Researcher: The target is a putative DnaT-like domain-containing protein from Pseudochrobactrum, possibly just one domain of it.

Target sequence: MPITSTISSYASTEQFKAHCEALGHSLVEFTDSDIHYALRNASEYLDATYGSRFIGETATFGQSLAWPRKRAKFQGRFFPDNEIPEKIITASCEAAFASLAGVGEDQELSVIENILSGLIQPEQAGASVFGSVARVQHGSV

Starting minibinder: SRRRRRQRVARLLFRIQLGLRRKYGRRFRQSGDPEDRARFRTLNRSFKDLLRAFDEAGPDDGPAIDAAIERAEAILAEIAR

Modelled complex:
């Protein structure tokens, strides 16, 4: 039970509320509990969805989230191995709000991936003209 | 393997929250359809119970993680109906 405290999320509630205020995202219909779980779910969702593509490698063996990371090179410099990049915090906030508000068709997932640009490795899509392969992996089934 | 299964639960929980809000969100609450409202309440309670169970499960609790996968998939199936 000592590991059940994997309660950390990339964004704090305070950061999330500031993010939403700046963008005009209303939170009036959501409880603090709703927000808490949305932030945790969003952090775990980002890791589950993009974790194999994040640059660098986890900073500490056994850490609960995919960030912070060591040897994560972005724009010619390495992130400190104790830092959560601003882009990760922003992506986490957007994912959390989208799931709370029910906003976000396939377009929402594209926005999150654009925010993470430079922090995730390209997919091995094989996007040659001969074999245009496009897969939609997301669906509400 | 246990890490992969926990990550799968995380993706499923996100899909449930998004699906519930998209299908039964502000729009249907304003429309007043009593059957949709009742379905939302039932499914949202199941989702909240699952969130709590997953939060209480340790990372090494394989059976709890496997049960969470089954429960999450059942909720998603109900949303899809």
């Amino acid at each position: 039970m000592p590991i059940t405290s994997t309660i950390s999320s990339y964004a704090s509630t305070e950061q999330f509320k500031a993010h939403c205020e700046a963008l005009g995202h209303s939170l009036v219909e959501f409880t603090d509990s709703d927000i808490h779980y949305a932030l945790r779910n969003a952090s775990e969702y980002l890791d589950a969805t993009y974790g194999s593509r994040f640059i660098g490698e986890t900073a500490t063996f056994g850490q609960s989230l995919a960030w912070p990371r060591k040897r994560a090179k972005f724009q010619g410099r390495f992130f400190p191995d104790n830092e959560i990049p601003e882009k990760i915090i922003t992506a986490s906030c957007e994912a959390a709000f989208a799931s709370l508000a029910g906003v976000g068709e396939d377009q929402e997932l594209s926005v999150i991936e654009n925010i993470l640009s430079g922090l995730i490795q390209p997919e091995q899509a094989g996007a040659s003209v001969f074999g245009s392969v496009a897969r939609v992996q997301h669906g509400s089934v | 393997s246990r890490r992969r299964r926990r990550q799968r639960v995380a993706r499923l929980l996100f899909r449930i929250q998004l699906g519930l809000r998209r299908k039964y969100g502000r729009r249907f609450r304003q429309s007043g359809d009593p059957e949709d409202r009742a379905r939302f309440r039932t499914l949202n309670r199941s989702f909240k119970d699952l969130l709590r169970a997953f939060d209480e499960a340790g990372p090494d609790d394989g059976p709890a993680i496997d049960a969470a996968i089954e429960r999450a998939e059942a909720i998603l199936a109900e949303i899809a109906r």

Modeller: All structures and binding effects here are computed predictions, and none is an experimental measurement.

Researcher: The first step is Leu76Met, in the binder's fourth helix. Is it predicted to help or hurt?

Modeller: Neither. The binder has no reliable placement on the target with either residue, so there are no contacts to compare. The starting sequence remains the working design.

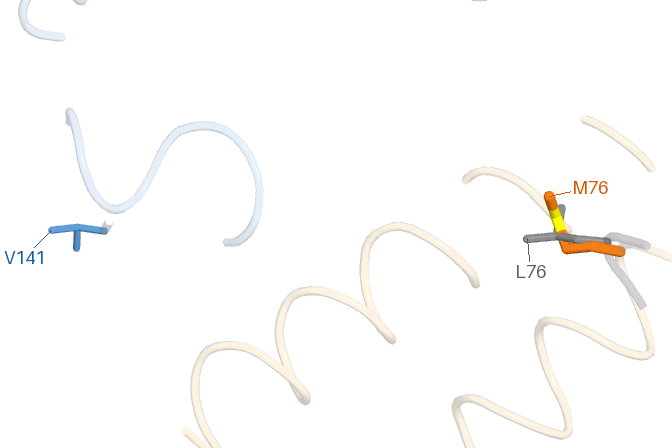
Leu76Met with target Val141, showing the old side chain in gray, the new one in orange and the target residue in blue. Only one of the repeated predictions is pictured each time, with dashes for its possible hydrogen bonds; the text follows the consensus of the predictions, so the two can differ.

Researcher: Next, Lys48Arg in helix 3 comes with Leu76Ile. How does predicted affinity change?

Modeller: It falls. Both mutations are conservative, but the binder's position is still uncertain, and I cannot separate their effects.

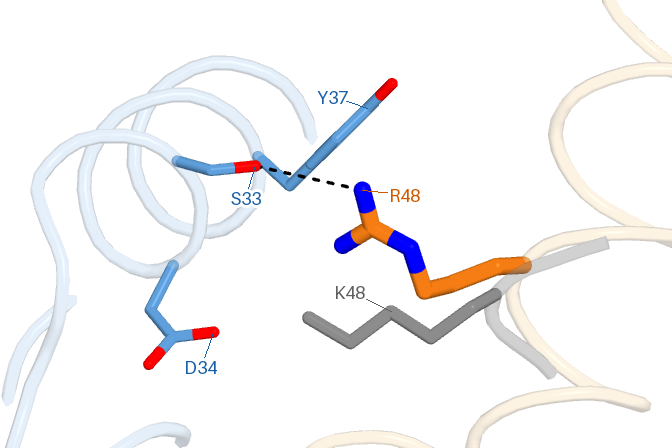
Lys48Arg with target Ser33, Asp34 and Tyr37.

Researcher: Is Lys48Asp, alone, a predicted gain in affinity?

Modeller: No, it reduces affinity. Reversing the charge may be unfavorable, though there is no trustworthy complex to show why.

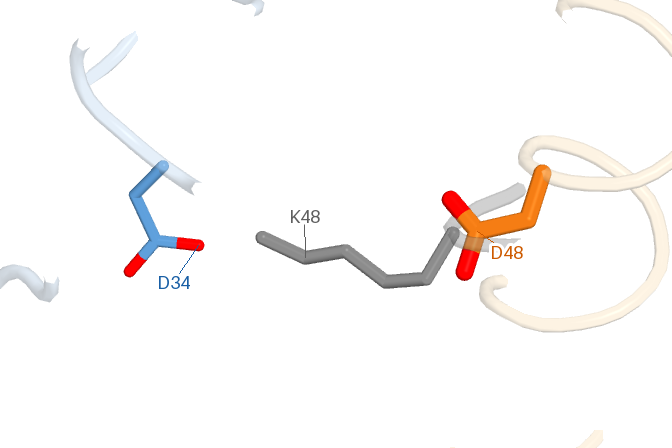
Lys48Asp with target Asp34.

Researcher: Does Phe14Met in helix 1, together with Ala57Lys in a loop, help or hurt in the model?

Modeller: It hurts. One mutation removes an aromatic ring and the other adds a charge. With the docking unresolved, either could be responsible.

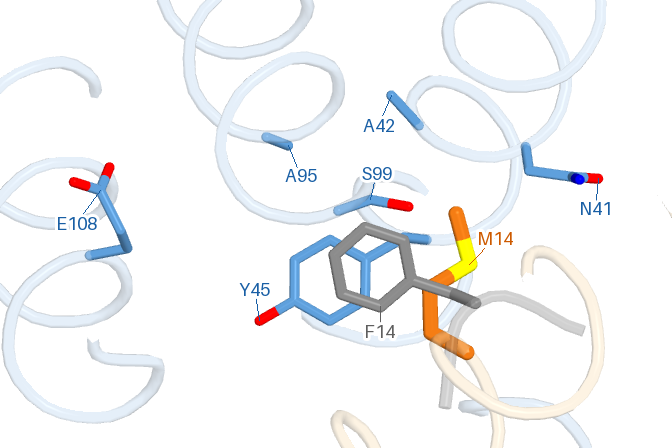
Phe14Met with target Asn41, Tyr45, Ala95 and Ser99.

Researcher: Describe the change in predicted affinity from Arg11Asn plus Arg22Phe, both in helix 1.

Modeller: Predicted affinity falls. The pair removes two positive charges, but I have no dependable contacts to explain the result.

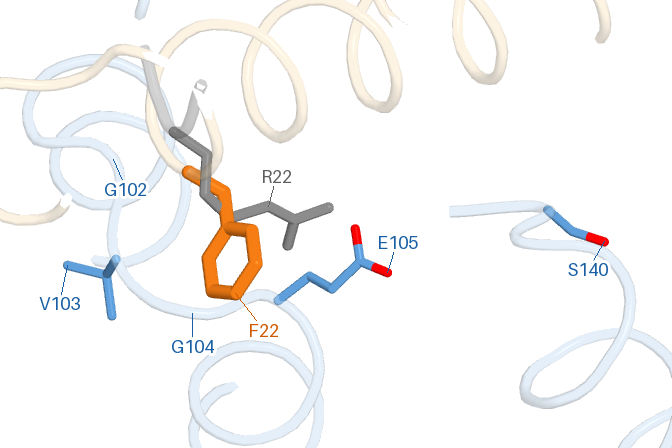
Arg22Phe with target Gly102, Val103, Gly104 and Glu105.

Researcher: Is Ala10Lys, in the same helix, expected to improve affinity?

Modeller: No, it lowers it. A small side chain becomes long and charged, and the binder still has no clear position. The working design remains the starting sequence.

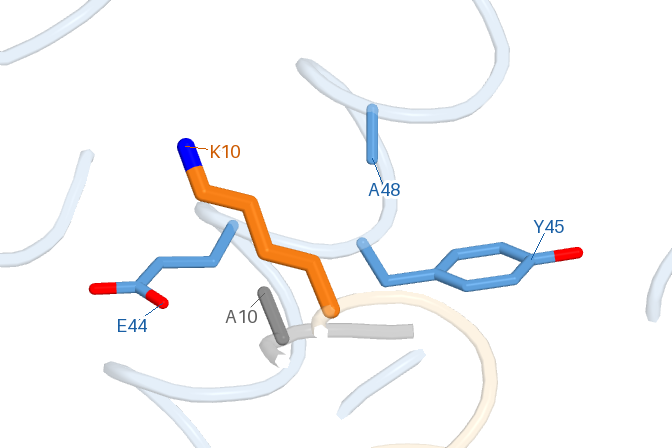
Ala10Lys with target Glu44, Tyr45 and Ala48.

Researcher: Arg21, also in helix 1, has no established partner. Is Arg21Phe predicted to help or hurt?

Modeller: It helps greatly and enters the working design. The binder now adopts a well-defined position, with Phe21 against target Phe30, Asp34 and Leu100. The ring probably anchors it by covering nonpolar surface on Phe30 and Leu100, a poor setting for arginine's charge.

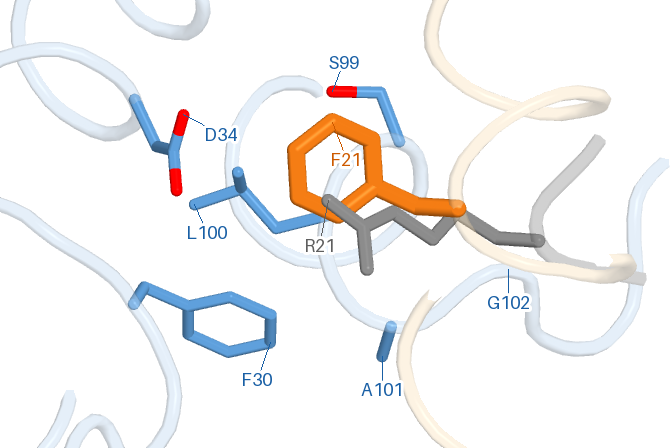
Arg21Phe with target Phe30, Asp34 and Leu100.

Researcher: In that complex, binder Lys48 forms a salt bridge with target Asp34, hydrogen-bonds to Ser33 and lies against Tyr37. What does Lys48Gln do to predicted affinity?

Modeller: It falls sharply, and the placement becomes unreliable again. Glutamine can form hydrogen bonds but not a salt bridge, so the charge likely matters. The earlier loss with aspartate agrees. Arginine kept the charge and also fared worse, although alongside another mutation, so lysine's shape may count too.

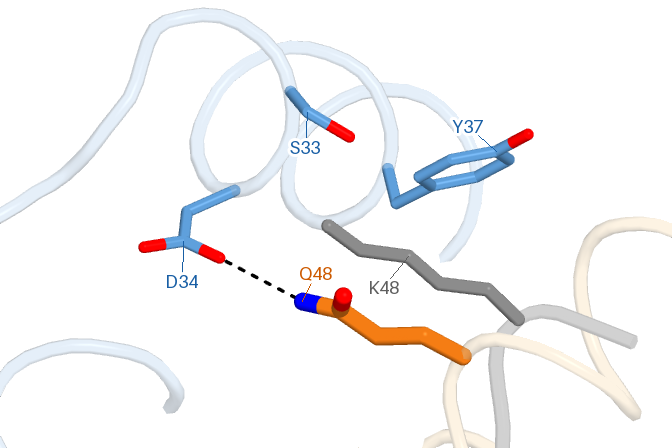
Lys48Gln with target Ser33, Asp34 and Tyr37.

Researcher: Binder Phe14 rests on target Tyr45, Ala95 and Ser99. Is Phe14Leu a predicted gain?

Modeller: No, it is a large loss, and the model can no longer place the binder with confidence. Leucine is hydrophobic too, but probably cannot cover this patch as a broad, flat ring does.

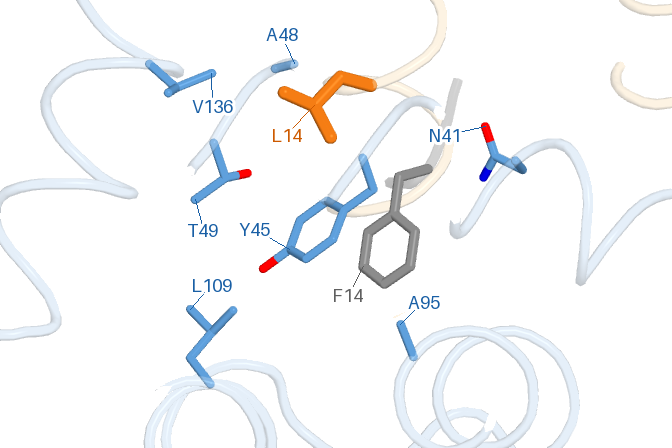
Phe14Leu with target Asn41, Tyr45 and Ala95.

Researcher: Glu56, in the binder's third helix, has no consistent contact with the target. Does Glu56Gln help or hurt the prediction?

Modeller: Neither. Glutamine finds no lasting partner either, so the charge here seems to matter little. The working design keeps Glu56.

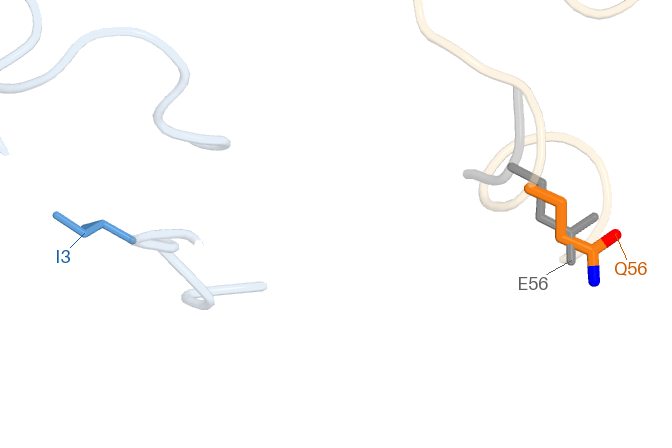
Glu56Gln with target Ile3.

Researcher: Leu18, in binder helix 1, touches target Ser99 and Gly102. Describe the predicted effect of Leu18Tyr.

Modeller: Affinity drops steeply, and the defined binding position is lost. Leucine sits where a target helix runs into a loop, and a longer, rigid tyrosine may not fit so close to that backbone.

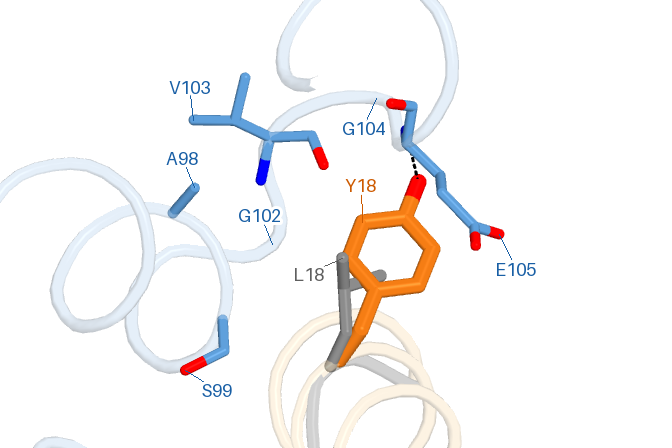
Leu18Tyr with target Ser99, Gly102, Val103 and Glu105.

Researcher: Binder Ala10 lies against target Glu44. Is Ala10Met expected to raise affinity?

Modeller: No, it reduces it greatly and leaves the docking uncertain. Lysine also did worse here, which suggests that the helix passes too close to the target for a long side chain, charged or not.

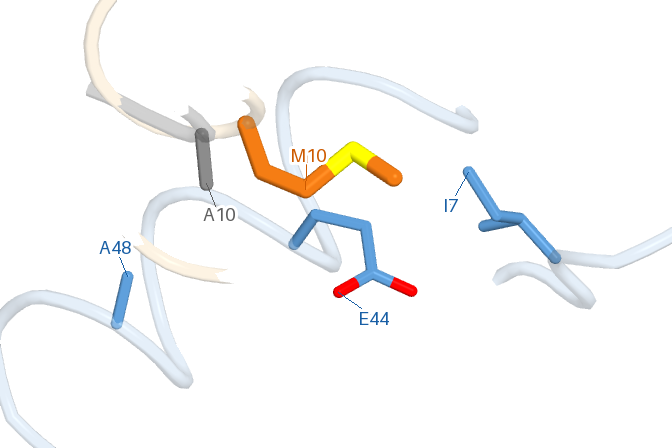
Ala10Met with target Glu44 and Ala48.

Researcher: Leu51, in binder helix 3, contacts target Tyr37 and Arg40. Is Leu51Phe predicted to help or hurt?

Modeller: It helps a great deal and joins Arg21Phe in the working design. Phe51 keeps both contacts and also reaches target Asn41. Elsewhere, the backbone at binder Leu13 and Phe14 gains hydrogen bonds to Asn41, and binder Asn44 gains one to target Asp34. The larger ring seems to fill the space better, seating both helices so that their polar groups find partners.

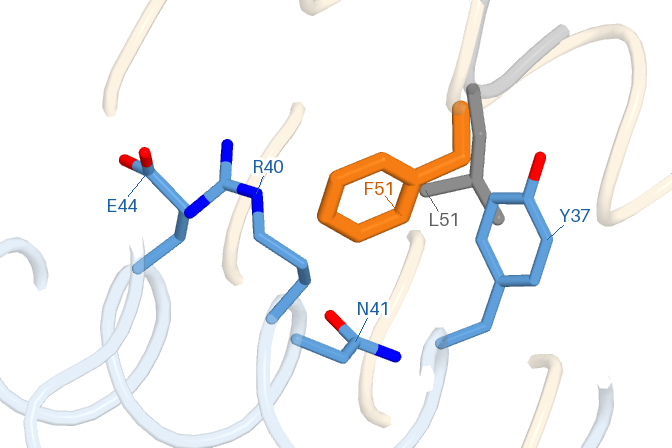
Leu51Phe with target Tyr37, Arg40 and Asn41.

Researcher: Binder Arg11 leans on target Tyr45 and hydrogen-bonds to the backbone of Ala48. How does predicted affinity respond to Arg11Ile?

Modeller: It holds steady. Isoleucine gives up the hydrogen bond but touches both Tyr45 and Ala48, so nonpolar contact may make up the difference. The working design retains Arg11.

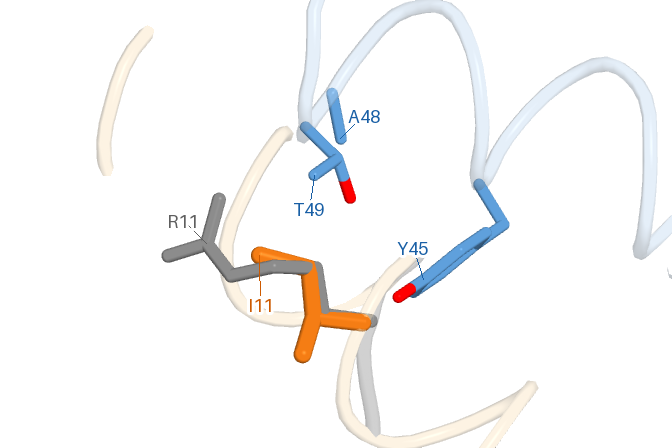
Arg11Ile with target Tyr45 and Ala48.

Researcher: Binder Phe14 now touches target Asn41, Tyr45, Ala95 and Ser99, besides its backbone bond to Asn41. Is Phe14Asn a gain in the model?

Modeller: No, predicted affinity is much lower. Asn14 keeps the backbone bond, but of those four residues it packs against only Tyr45. Binder Arg11 loses its hold on target Tyr45 and Ala48, and Leu13 loses its bond to Asn41. A small polar side chain apparently leaves the patch underfilled and loosens the neighboring contacts.

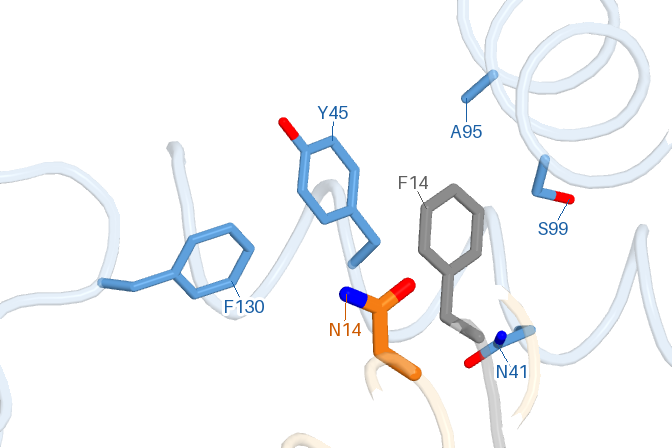
Phe14Asn with target Asn41, Tyr45, Ala95 and Ser99.

Researcher: Gln7, in binder helix 1, touches target Ala48, while Phe51 meets Tyr37, Arg40 and Asn41. Should Gln7Glu with Phe51Leu help or hurt?

Modeller: The pair is predicted to hurt badly. Glu7 still touches Ala48, but Leu51 no longer reaches Asn41. Binder Phe14 picks up target Ala42, yet both backbone bonds to Asn41 disappear, as does the bond from binder Arg11 to Ala48. Undoing Leu51Phe could account for the loss, given its effect alone, so the part played by Gln7Glu is unclear.

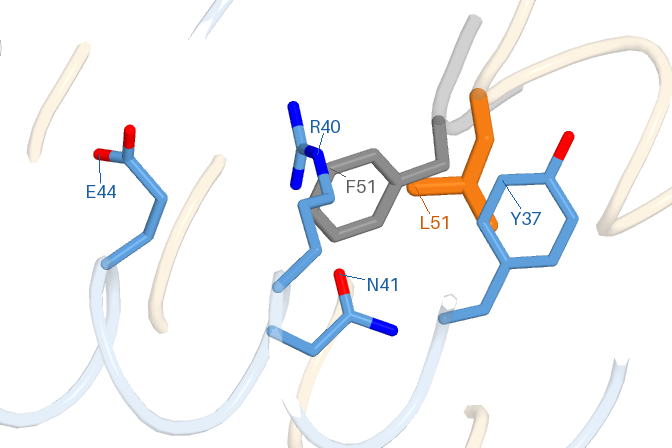
Phe51Leu with target Tyr37, Arg40 and Asn41.

Researcher: Now Phe14Leu is paired with Arg29Trp. Binder Phe14 covers the patch around target Tyr45, and Arg29, in helix 2, has no regular partner. Describe the change in predicted affinity.

Modeller: It falls a long way, and no reliable complex remains. Phe14Leu was already damaging alone, so the missing ring is a likely cause, apparently even with Phe51 present. I cannot judge the tryptophan separately.

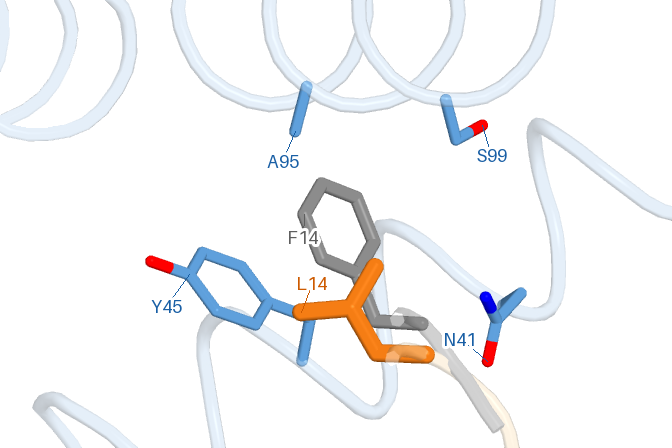
Phe14Leu with target Asn41, Tyr45, Ala95 and Ser99.

Researcher: Binder Arg22 sits against target Gly102. Is Arg22Leu a predicted gain in affinity?

Modeller: No, it reduces affinity heavily. Leu22 still touches Gly102, but binder Leu18 no longer does, and binder Arg15 loses a salt bridge with target Glu105. A long polar side chain may suit the loop's exposed backbone better than a hydrophobic one. The earlier pair containing Arg22Phe is consistent with that, without proving it.

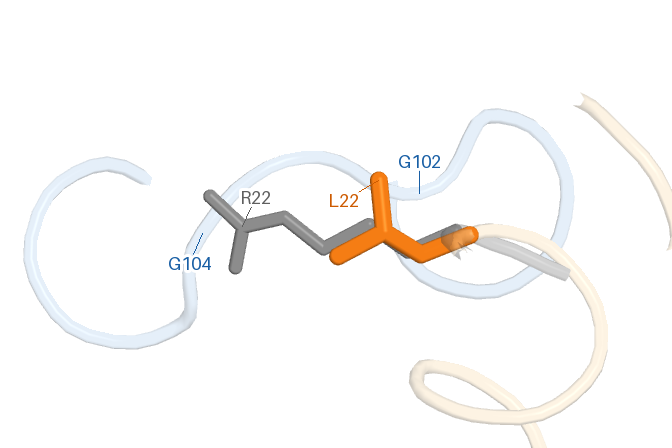
Arg22Leu with target Gly102 and Gly104.

Researcher: Binder Gln7 contacts target Ala48, and Phe28, in helix 2, has no persistent target contact. Does Gln7Asn with Phe28Val help or hurt in the model?

Modeller: It helps, and both mutations enter the working design. Asn7 still touches Ala48, and Val28 makes no steady contact. Binder Arg26 now lies against target Glu29, while the salt bridge from binder Arg15 to Glu105 is lost. These contacts do not clearly explain the gain, and neither mutation can take the credit alone.

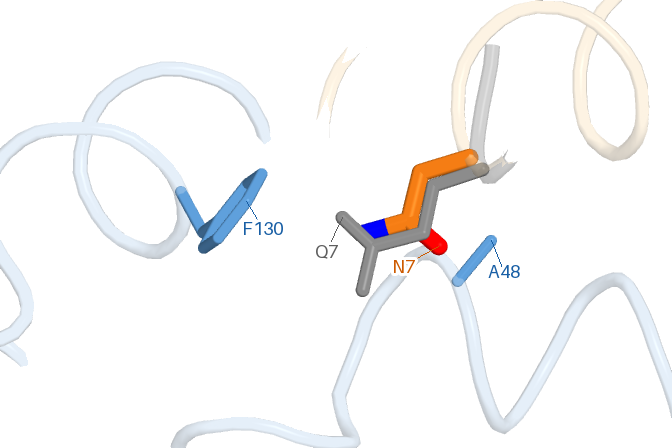
Gln7Asn with target Ala48 and Phe130.

Researcher: Which design is best overall?

Modeller: The one carrying Gln7Asn, Arg21Phe, Phe28Val and Leu51Phe. It has a confidently modelled interface and is predicted to bind far better than the start.

Final sequence: SRRRRRNRVARLLFRIQLGLFRKYGRRVRQSGDPEDRARFRTLNRSFKDLFRAFDEAGPDDGPAIDAAIERAEAILAEIAR

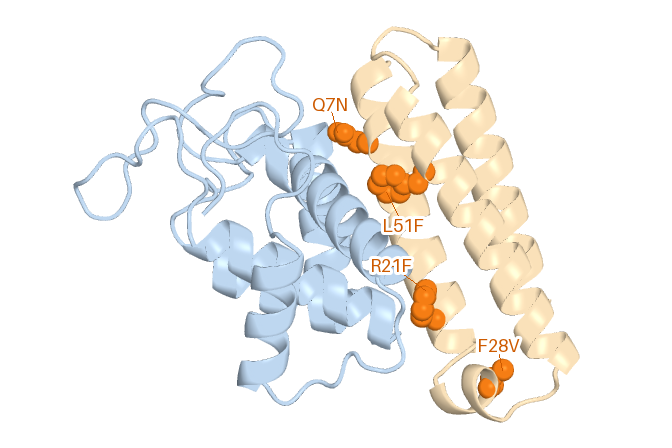
The final complex, with the target pale blue, the binder pale orange and the side chains that differ from the start as orange spheres.

Researcher: What does this target want from a binder?

Modeller: The predictions favor three phenylalanines on binder helices 1 and 3. Phe21 covers target Phe30 and Leu100, Phe14 covers Tyr45, Ala95 and Ser99, and Phe51 lies against Tyr37, Arg40 and Asn41. Leucine is a poor substitute at both 14 and 51.

Polar contacts surround those rings. The predictions favor binder Lys48 for its salt bridge to target Asp34, and Arg22, which in the final model hydrogen-bonds to the backbone of target Gly102. Target Asn41 bonds to the backbone of helix 1 and to binder Gln17. The model also pairs binder Arg29 with target Glu29 and binder Asp55 with target Arg40, though no step isolates those contributions.

Extra bulk is not favored everywhere: binder position 10 does best as a small alanine, and 18 prefers leucine to tyrosine. Position 11 tolerates isoleucine, and 56 tolerates glutamine. The changes the predictions argue against are removing any of the three rings, neutralizing or reversing the charge at 48, making 22 hydrophobic, and crowding 10 or 18.